The target is the 5'-deoxynucleotidase YfbR from Enterobacterales, in a sequence that may be one domain of the protein: MMACIATYTNRRFNYIDVSEEDITLGDIAQGLSDECRFAGQIAHFYSVAQHAVYVSYLVPQEYALEALLHDATEAYCKDLPTPLKALLPEYKKIENRIDEVIRKKFNLPAEMSEVVNYADLVMLATERQFFALDRDNKWPILEGIPETDLIAISYVSPTKAKYLFIERYKELTGKEINYDAEIKIIDISPGGVYGRIYNDRVERKYGDGETINTSPVINYPTYQSDGFIKTINSVYRIIV
The binder is a nanobody, numbered here sequentially along its chain, and the parent sequence at the outset is: EVQLVESGGGLVQAGGSLRLSCVASGIIISKNFMAWYRQPPGNERDWVATIVSDYAYYADSVKGRFTVSRDNAKNTLYLQMNSLEPEDTATYYCWDRRNKIWGQGTLVTVSS

The two are predicted to dock like this:
Amino acid sequence: MMACIATYTNRRFNYIDVSEEDITLGDIAQGLSDECRFAGQIAHFYSVAQHAVYVSYLVPQEYALEALLHDATEAYCKDLPTPLKALLPEYKKIENRIDEVIRKKFNLPAEMSEVVNYADLVMLATERQFFALDRDNKWPILEGIPETDLIAISYVSPTKAKYLFIERYKELTGKEINYDAEIKIIDISPGGVYGRIYNDRVERKYGDGETINTSPVINYPTYQSDGFIKTINSVYRIIV
Amino acid sequence: EVQLVESGGGLVQAGGSLRLSCVASGIIISKNFMAWYRQPPGNERDWVATIVSDYAYYADSVKGRFTVSRDNAKNTLYLQMNSLEPEDTATYYCWDRRNKIWGQGTLVTVSS
Repeated sequence: MMACIATYTNRRFNYIDVSEEDITLGDIAQGLSDECRFAGQIAHFYSVAQHAVYVSYLVPQEYALEALLHDATEAYCKDLPTPLKALLPEYKKIENRIDEVIRKKFNLPAEMSEVVNYADLVMLATERQFFALDRDNKWPILEGIPETDLIAISYVSPTKAKYLFIERYKELTGKEINYDAEIKIIDISPGGVYGRIYNDRVERKYGDGETINTSPVINYPTYQSDGFIKTINSVYRIIV
Repeated sequence: EVQLVESGGGLVQAGGSLRLSCVASGIIISKNFMAWYRQPPGNERDWVATIVSDYAYYADSVKGRFTVSRDNAKNTLYLQMNSLEPEDTATYYCWDRRNKIWGQGTLVTVSS
């Protein structure tokens, strides 16, 4: 069959006859984490998976799963630039059909919520600023869209991006959060936490009360209500 | 014709309040992505607030002082501005994302 691929989890995915049972989170996470944004026309690797994790933190909690999965079709269709898609109407039909099946499988609204669309645009504006993309020209799609300082973009490997994506999915579908240590916050920004570490369970290299500076805080927009800090490298339960 | 018309601007002393209105005609604003921007004299247009699906987002400089809301029955977007300071002096514009239109603006002047 010319319309099929074999997926990472060893399923047969048919582009003409898309089935929910052939779609898995593992394949989505794999495909998105190896897909570089902006057609790879940026100096460093930055995945669709990492983008999706950031967008999931820029929406109210009830929209977070939709936001995490809003580009899931790109695990199968790739991240094609909009001008190229406009030249390929049959590709767009296929993409839309896959999106419909994914949304059904994960119980998402049939149409993208405006809140998710807004957060996606805010993240795009932020990425454009960070990567200095096309600075001399206006992008009409970004008219009236602010950047955010709630996200500090950092470079992570495909393997780390996949892990962050899967862990975010687990959080949003009711799995318990396992923390690596506890932290008393002295100062926090999207770029990291300066604080005192306690009960270092995983690395076991810090004594209680030692000061540390962490990697960037992924859940910075929500950390107070979450009760934990998730960094690129670790998860800390917040203590007083 | 599709239009956004701002009103409610004026002169106010520091610490005062104003409520801006943005009346839409030729479009329906319910659940639409809408925003307030402001342009201080001699400066670029700055983002103030966005409302989308009844969720509001604010620039840090106005959080806790400004509230964006809308009345779908009157097809009107509002910006309630409290605790005004001289740095809030600007022409305020509403923006509708769906139709990609700006209003004409309403001037707010905050005196010390």

The site on the target combines helix and loop. The helices contribute Tyr63, Glu114, Val115, Asn117, Tyr118, Leu121 and Val122; the loops contribute Leu58 to Pro60, Glu111, Lys138 and the stretch from Glu143 to Pro146. It therefore offers a greasy, partly aromatic surface with acidic residues close by.

In the starting model, the binder's Phe33, Thr50, Val52 and Tyr57 gather around the target's Tyr118, and Val52 also meets Glu114 and Val115. Tyr55 reaches Pro60, Tyr63, Val115 and Glu62. On the loop side, Trp47 lies against Pro146, Trp95 against Glu143 and Gly144, and Tyr37 and Arg97 hydrogen-bond to the target's backbone.

Structures and outcomes alike are computed, not measured: a model judges how favorable each interface looks. Each mutant is compared with the parent sequence, meaning the best design so far.

## Trial 1: Y55L

Tyr55, in CDR2, rests against the target's Pro60, Tyr63 and Val115 and hydrogen-bonds to Glu62. The replacement is leucine.

The short version for Y55L: likely worse binding. The parent sequence stays. Leu55 keeps Pro60 and Val115 but loses Tyr63 and the hydrogen bond to Glu62. A probable reason is that leucine has neither an aromatic ring nor a hydroxyl group.

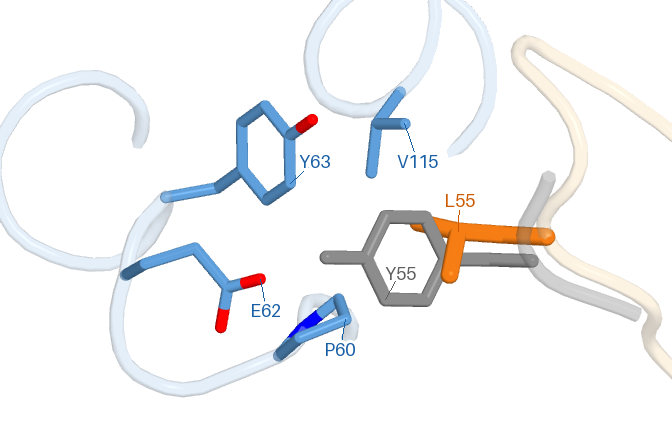
Y55L beside the target's Pro60, Glu62, Tyr63 and Val115, with the old side chain gray, the new one orange and the target's residues blue. The close-ups each come from a single predicted structure, whose polar contacts are dashed; the text follows the consensus of the predictions, so the two can differ.

## Trial 2: S53A

Ser53, also in CDR2, makes only slight contact with the target's Glu114 and Val115. Alanine removes its hydroxyl group.

S53A is predicted to make binding much weaker, and the parent sequence is kept. The model does not settle on a reliable placement for this mutant, so no new contacts can be read. The slight contacts of Ser53 do not explain so large a loss.

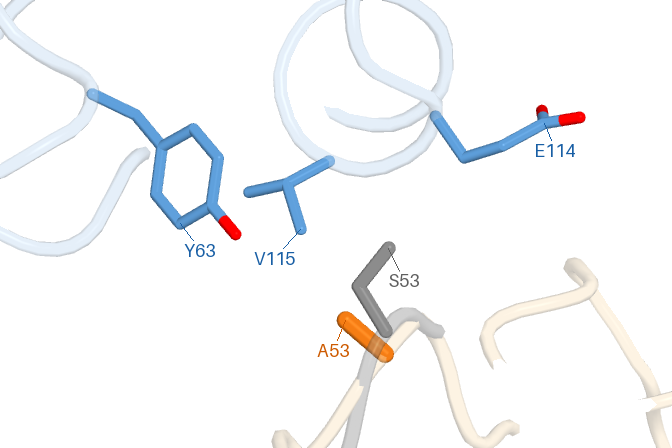
S53A near the target's Tyr63, Glu114 and Val115.

## Trial 3: K31E + D54S + R98K

Three replacements arrive together. Lys31, in CDR1, grazes the target's Glu114; Asp54 in CDR2 and Arg98 in CDR3 have no steady contact with the target. Lys31 becomes acidic, Asp54 becomes neutral, and Arg98 keeps its positive charge as lysine.

It is the K31E + D54S + R98K mutant whose binding is assessed here, and that binding is predicted to be stronger than that of the parent sequence. All three replacements are carried forward. Glu31 still only grazes Glu114, and Ser54 and Lys98 gain no steady contact. The contacts leave the improvement unexplained, and it belongs to the set rather than to any one member.

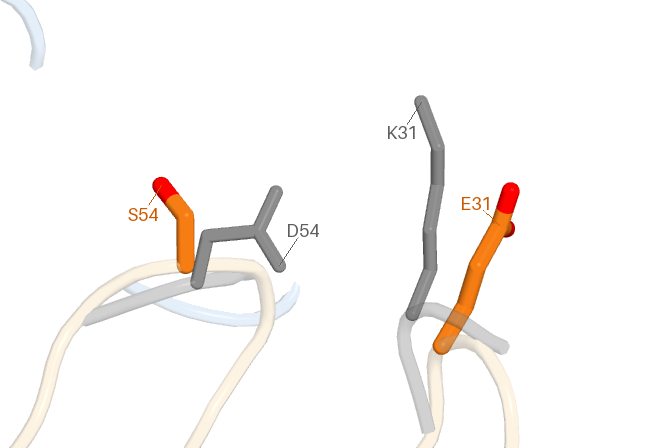
K31E and D54S on the binder, with no target residue close enough to be drawn.

## Trial 4: E31R + V52D + Y55F + Y57E

Four replacements are made in the new parent. Glu31 grazes the target's Glu114. Val52 lies against Glu114, Val115 and Tyr118. Tyr55 contacts Pro60, Tyr63 and Val115 and hydrogen-bonds to Glu62, while Tyr57 covers Tyr118.

The short version for this mutant: likely much worse binding. The parent sequence is unchanged. The predicted placement is too uncertain to supply new contacts. One plausible contribution is the acidic charge that V52D and Y57E bring to nonpolar or aromatic contacts, but the four effects cannot be separated.

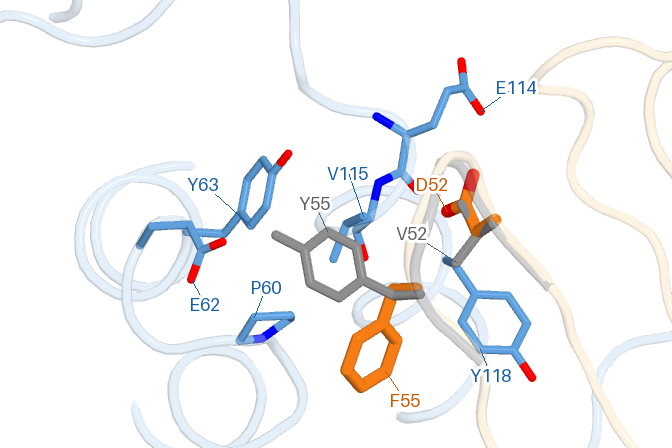
Y55F and V52D, laid onto the parent's pose, near the target's Pro60, Glu62, Tyr63, Glu114, Val115 and Tyr118.

## Trial 5: E31A + F33H + Y55T + Y57F

Glu31, Tyr55 and Tyr57 have the contacts just described. Phe33, in CDR1, now nestles against the target's Tyr118, Leu121 and Ile145. The replacements are alanine at 31, histidine at 33, threonine at 55 and phenylalanine at 57.

E31A + F33H + Y55T + Y57F is expected to make binding much weaker, so it is not carried forward. Again the model gives no trustworthy arrangement at the interface. The loss may partly reflect the more polar histidine at a greasy contact, though no single replacement can be blamed.

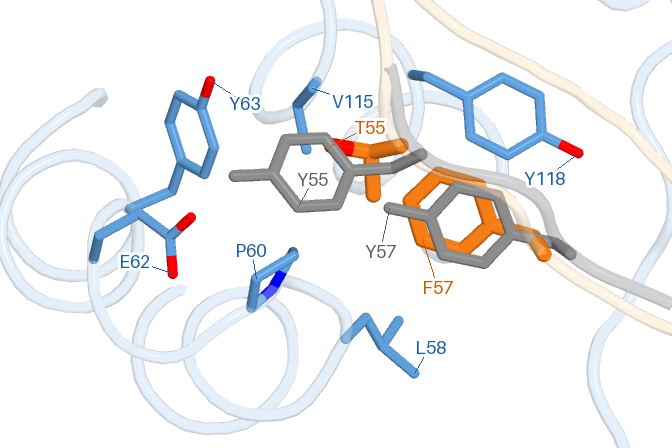
Y55T and Y57F near the target's Leu58, Pro60, Glu62, Tyr63, Val115 and Tyr118.

## Trial 6: I28D

Ile28, in CDR1, has no steady contact with the target. Aspartate exchanges a greasy side chain for a charged one.

It is the I28D mutant whose binding is assessed here, and that binding is predicted to be weaker than that of the parent sequence, which remains in place. Asp28 makes no steady contact either, so the interface does not explain the result.

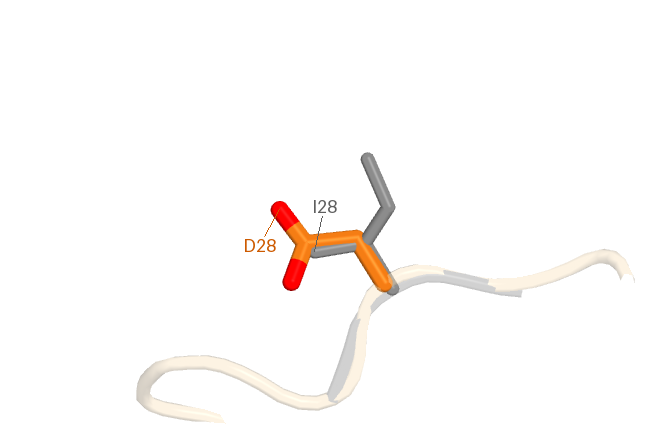
I28D on the binder, with no target residue close enough to be drawn.

## Trial 7: Y55L

The replacement from the first trial is now tested in the parent that carries Glu31, Ser54 and Lys98. Tyr55 has the same partners as before: the target's Pro60, Tyr63 and Val115, plus a hydrogen bond to Glu62.

The short version for Y55L in this background: likely much worse binding. The parent keeps its tyrosine. Leu55 again retains Pro60 and Val115 while losing Tyr63 and Glu62, consistent with a cost for giving up the ring and the hydroxyl group.

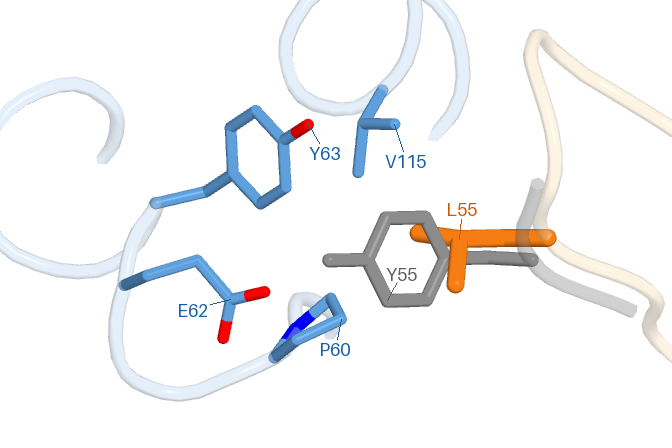
Y55L in the newer parent, near the target's Pro60, Glu62, Tyr63 and Val115.

## Trial 8: N32K + F33W + S53A

Asn32 has no steady contact with the target. Phe33 sits against Tyr118, Leu121 and Ile145, and Ser53 lightly meets Glu114 and Val115. Lysine adds a positive charge at 32, tryptophan a larger aromatic system at 33, and alanine removes a hydroxyl group at 53.

N32K + F33W + S53A is predicted to make binding much weaker, and the parent sequence stands. The modelled placement is unreliable, so the contacts cannot show which replacement, or which combination, is responsible.

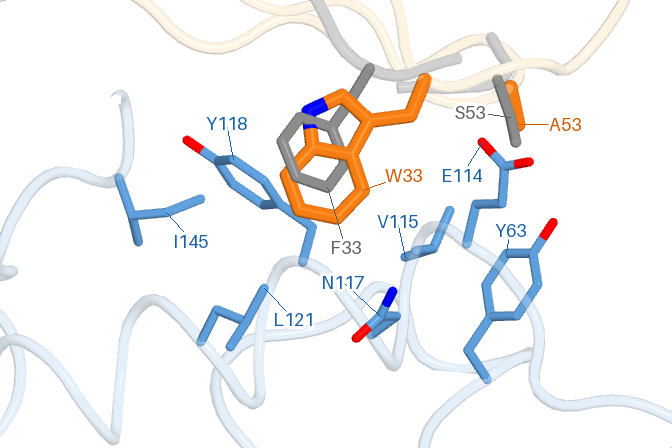
F33W and S53A near the target's Tyr63, Glu114, Val115, Asn117, Tyr118, Leu121 and Ile145.

## Trial 9: F33Y + Y55R + R97I

Phe33 and Tyr55 hold the positions already described. Arg97, in CDR3, uses its side chain to hydrogen-bond to the backbone of the target's Ile141. The replacements are tyrosine, arginine and isoleucine, respectively.

It is the F33Y + Y55R + R97I mutant whose binding is assessed here, and that binding is predicted to be far weaker than that of the parent sequence. Nothing is carried forward. No dependable pose emerges. Arg55 would put a charge where the parent has an aromatic ring against Pro60 and Val115, which may contribute, but the three changes remain entangled.

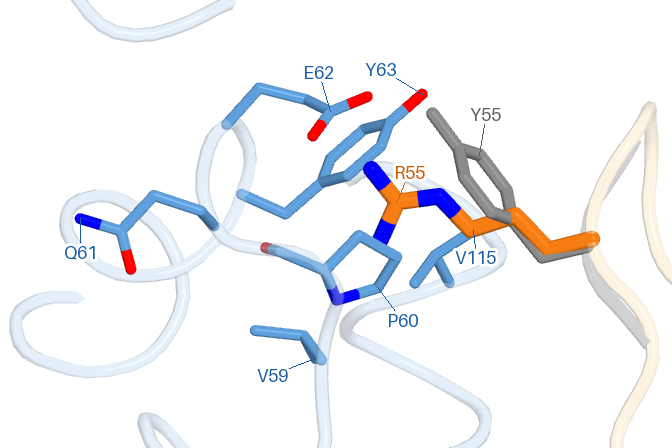
Y55R, laid onto the parent's pose, near the target's Val59, Pro60, Gln61, Glu62, Tyr63 and Val115.

## Trial 10: A56L

Ala56, in CDR2, has no steady contact with the target. Leucine is a bulkier nonpolar replacement.

The short version for A56L: likely much worse binding. Alanine is retained. Leu56 gains no steady contact, so the interface offers no explanation for the size of the loss.

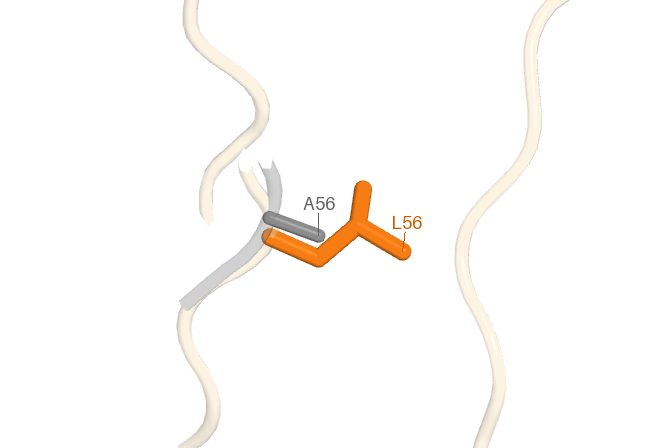
A56L on the binder, with no target residue close enough to be drawn.

## Trial 11: S53A

Alanine at 53 returns as a lone replacement, now in the newer parent. Ser53 touches the target's Glu114 and Val115 only lightly.

S53A is predicted to make binding weaker, and serine stays. Ala53 has no steady contact with the target. Losing the polar hydroxyl group may matter, but the original contact is too slight to make this a firm explanation.

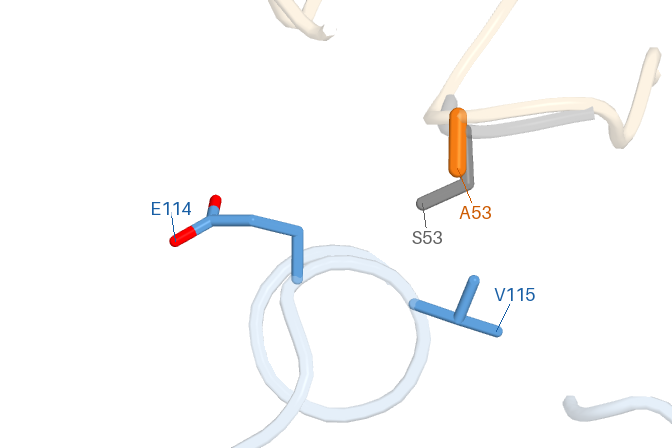
S53A in the newer parent, near the target's Glu114 and Val115.

## Trial 12: R97N

Arg97 hydrogen-bonds through its side chain to the backbone of the target's Ile141. Asparagine is shorter and uncharged, but still polar.

It is the R97N mutant whose binding is assessed here, and that binding is predicted to be stronger than that of the parent sequence. Asn97 is carried forward. It gives up the hydrogen bond to Ile141 and lightly meets Glu143 and Ile145 instead. These contacts do not account for the gain, although the smaller side chain may be easier to accommodate.

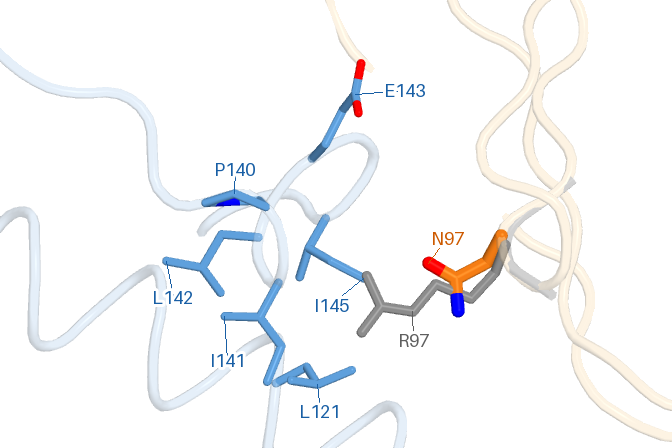
R97N near the target's Leu121, Pro140, Ile141, Leu142, Glu143 and Ile145.

## Trial 13: V52F

Val52 lies against the target's Glu114, Val115 and Tyr118. Phenylalanine is also nonpolar, but much larger.

The short version for V52F: likely much worse binding. The parent sequence keeps valine. The mutant's pose is not predicted with confidence. Since greasy character is preserved, the added bulk is a reasonable suspect.

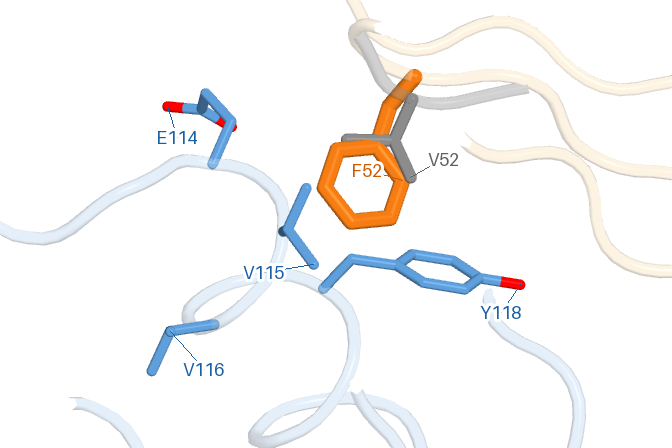
V52F, laid onto the parent's pose, near the target's Glu114, Val115, Val116 and Tyr118.

## Trial 14: N32K + F33W + S53A + Y55L

The three replacements of Trial 8 return with Y55L added, in a parent that now has Asn97. Asn32 grazes the target's Glu114, and Ser53 grazes Val115. Phe33 contacts Tyr118, Leu121 and Ile145; Tyr55 contacts Pro60, Tyr63 and Val115 and hydrogen-bonds to Glu62.

N32K + F33W + S53A + Y55L is predicted to make binding stronger, and all four replacements are carried forward. The modelled pose shifts. Lys32 forms a salt bridge with Glu114, a natural pairing of opposite charges that may help. Trp33 keeps its predecessor's partners while its backbone hydrogen-bonds to Glu114. Ala53 now rests against Tyr63 and Val115, and Leu55 against Pro60 and Val115. Elsewhere, Glu31 gains a hydrogen bond to Tyr63, Trp47 reaches Gly144 and Tyr57 reaches Val122, while Tyr37 loses its contacts with Gly144 and Ile145. The gain belongs to the combination. Both Y55L and the Asn97 background separate this mutant from Trial 8, so neither can be singled out.

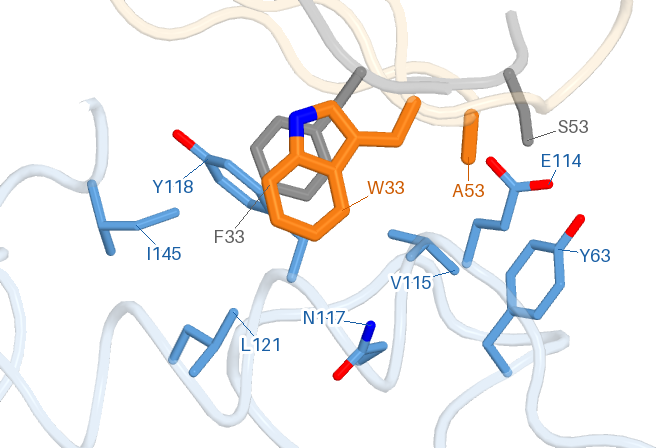
F33W and S53A near the target's Tyr63, Glu114, Val115, Asn117, Tyr118, Leu121 and Ile145.

## Trial 15: T50K + V52I + Y57F

Thr50 lies against the target's Tyr118. Val52 meets Glu114, Val115 and Tyr118, and Tyr57 contacts Tyr118, Val122 and Pro146. Lysine, isoleucine and phenylalanine replace them.

It is the T50K + V52I + Y57F mutant whose binding is assessed here, and that binding is predicted to be far weaker than that of the parent sequence, which is retained. The model yields no reliable interface. Extra size at 50 and 52 may crowd this contact, but the group hides the individual effects.

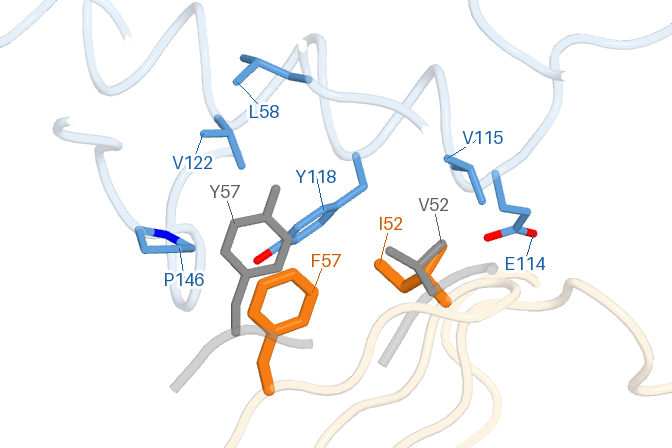
V52I and Y57F near the target's Leu58, Glu114, Val115, Tyr118, Val122 and Pro146.

## The resulting design

The best design is the mutant from Trial 14, predicted to bind far better than the starting sequence: EVQLVESGGGLVQAGGSLRLSCVASGIIISEKWMAWYRQPPGNERDWVATIVASLAYYADSVKGRFTVSRDNAKNTLYLQMNSLEPEDTATYYCWDNKNKIWGQGTLVTVSS

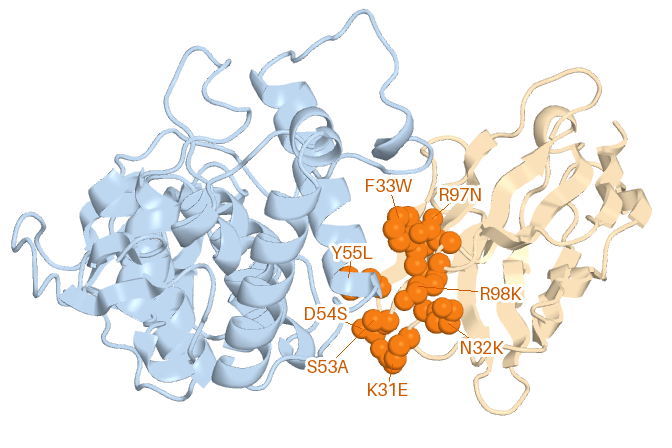
The whole complex, target pale blue and binder pale orange, with the side chains that differ from the start shown as orange spheres.

## What this target wants from a binder

The predictions favor a compact, largely nonpolar center facing Tyr118 and Val115, with positive charge toward Glu111 and Glu114. At the center, Val52 is the side chain to keep: phenylalanine fails alone, and aspartate and isoleucine fail within groups. Thr50 and Tyr57 also belong to this contact, although their replacements were tested only in company. Position 33 suits a large aromatic residue, with tryptophan present in the best design, but its own contribution is not isolated.

Around the center, Lys32 pairs with Glu114, and Lys98 in the final model pairs with Glu111. Glu31 hydrogen-bonds to Tyr63. These are sensible features to preserve, not proven sources of the gain.

Positions 53 and 55 teach caution about context. Alanine at 53 and leucine at 55 are each predicted to hurt alone, yet both appear in the best combination, so they are best judged together with their neighbors. At 97, asparagine is favored over arginine despite losing a hydrogen bond: counting contacts is not enough.

The predictions advise against acidic side chains or added bulk at position 52, and against assuming that residues without contacts are free to change. I28D and A56L both lose ground without touching the target.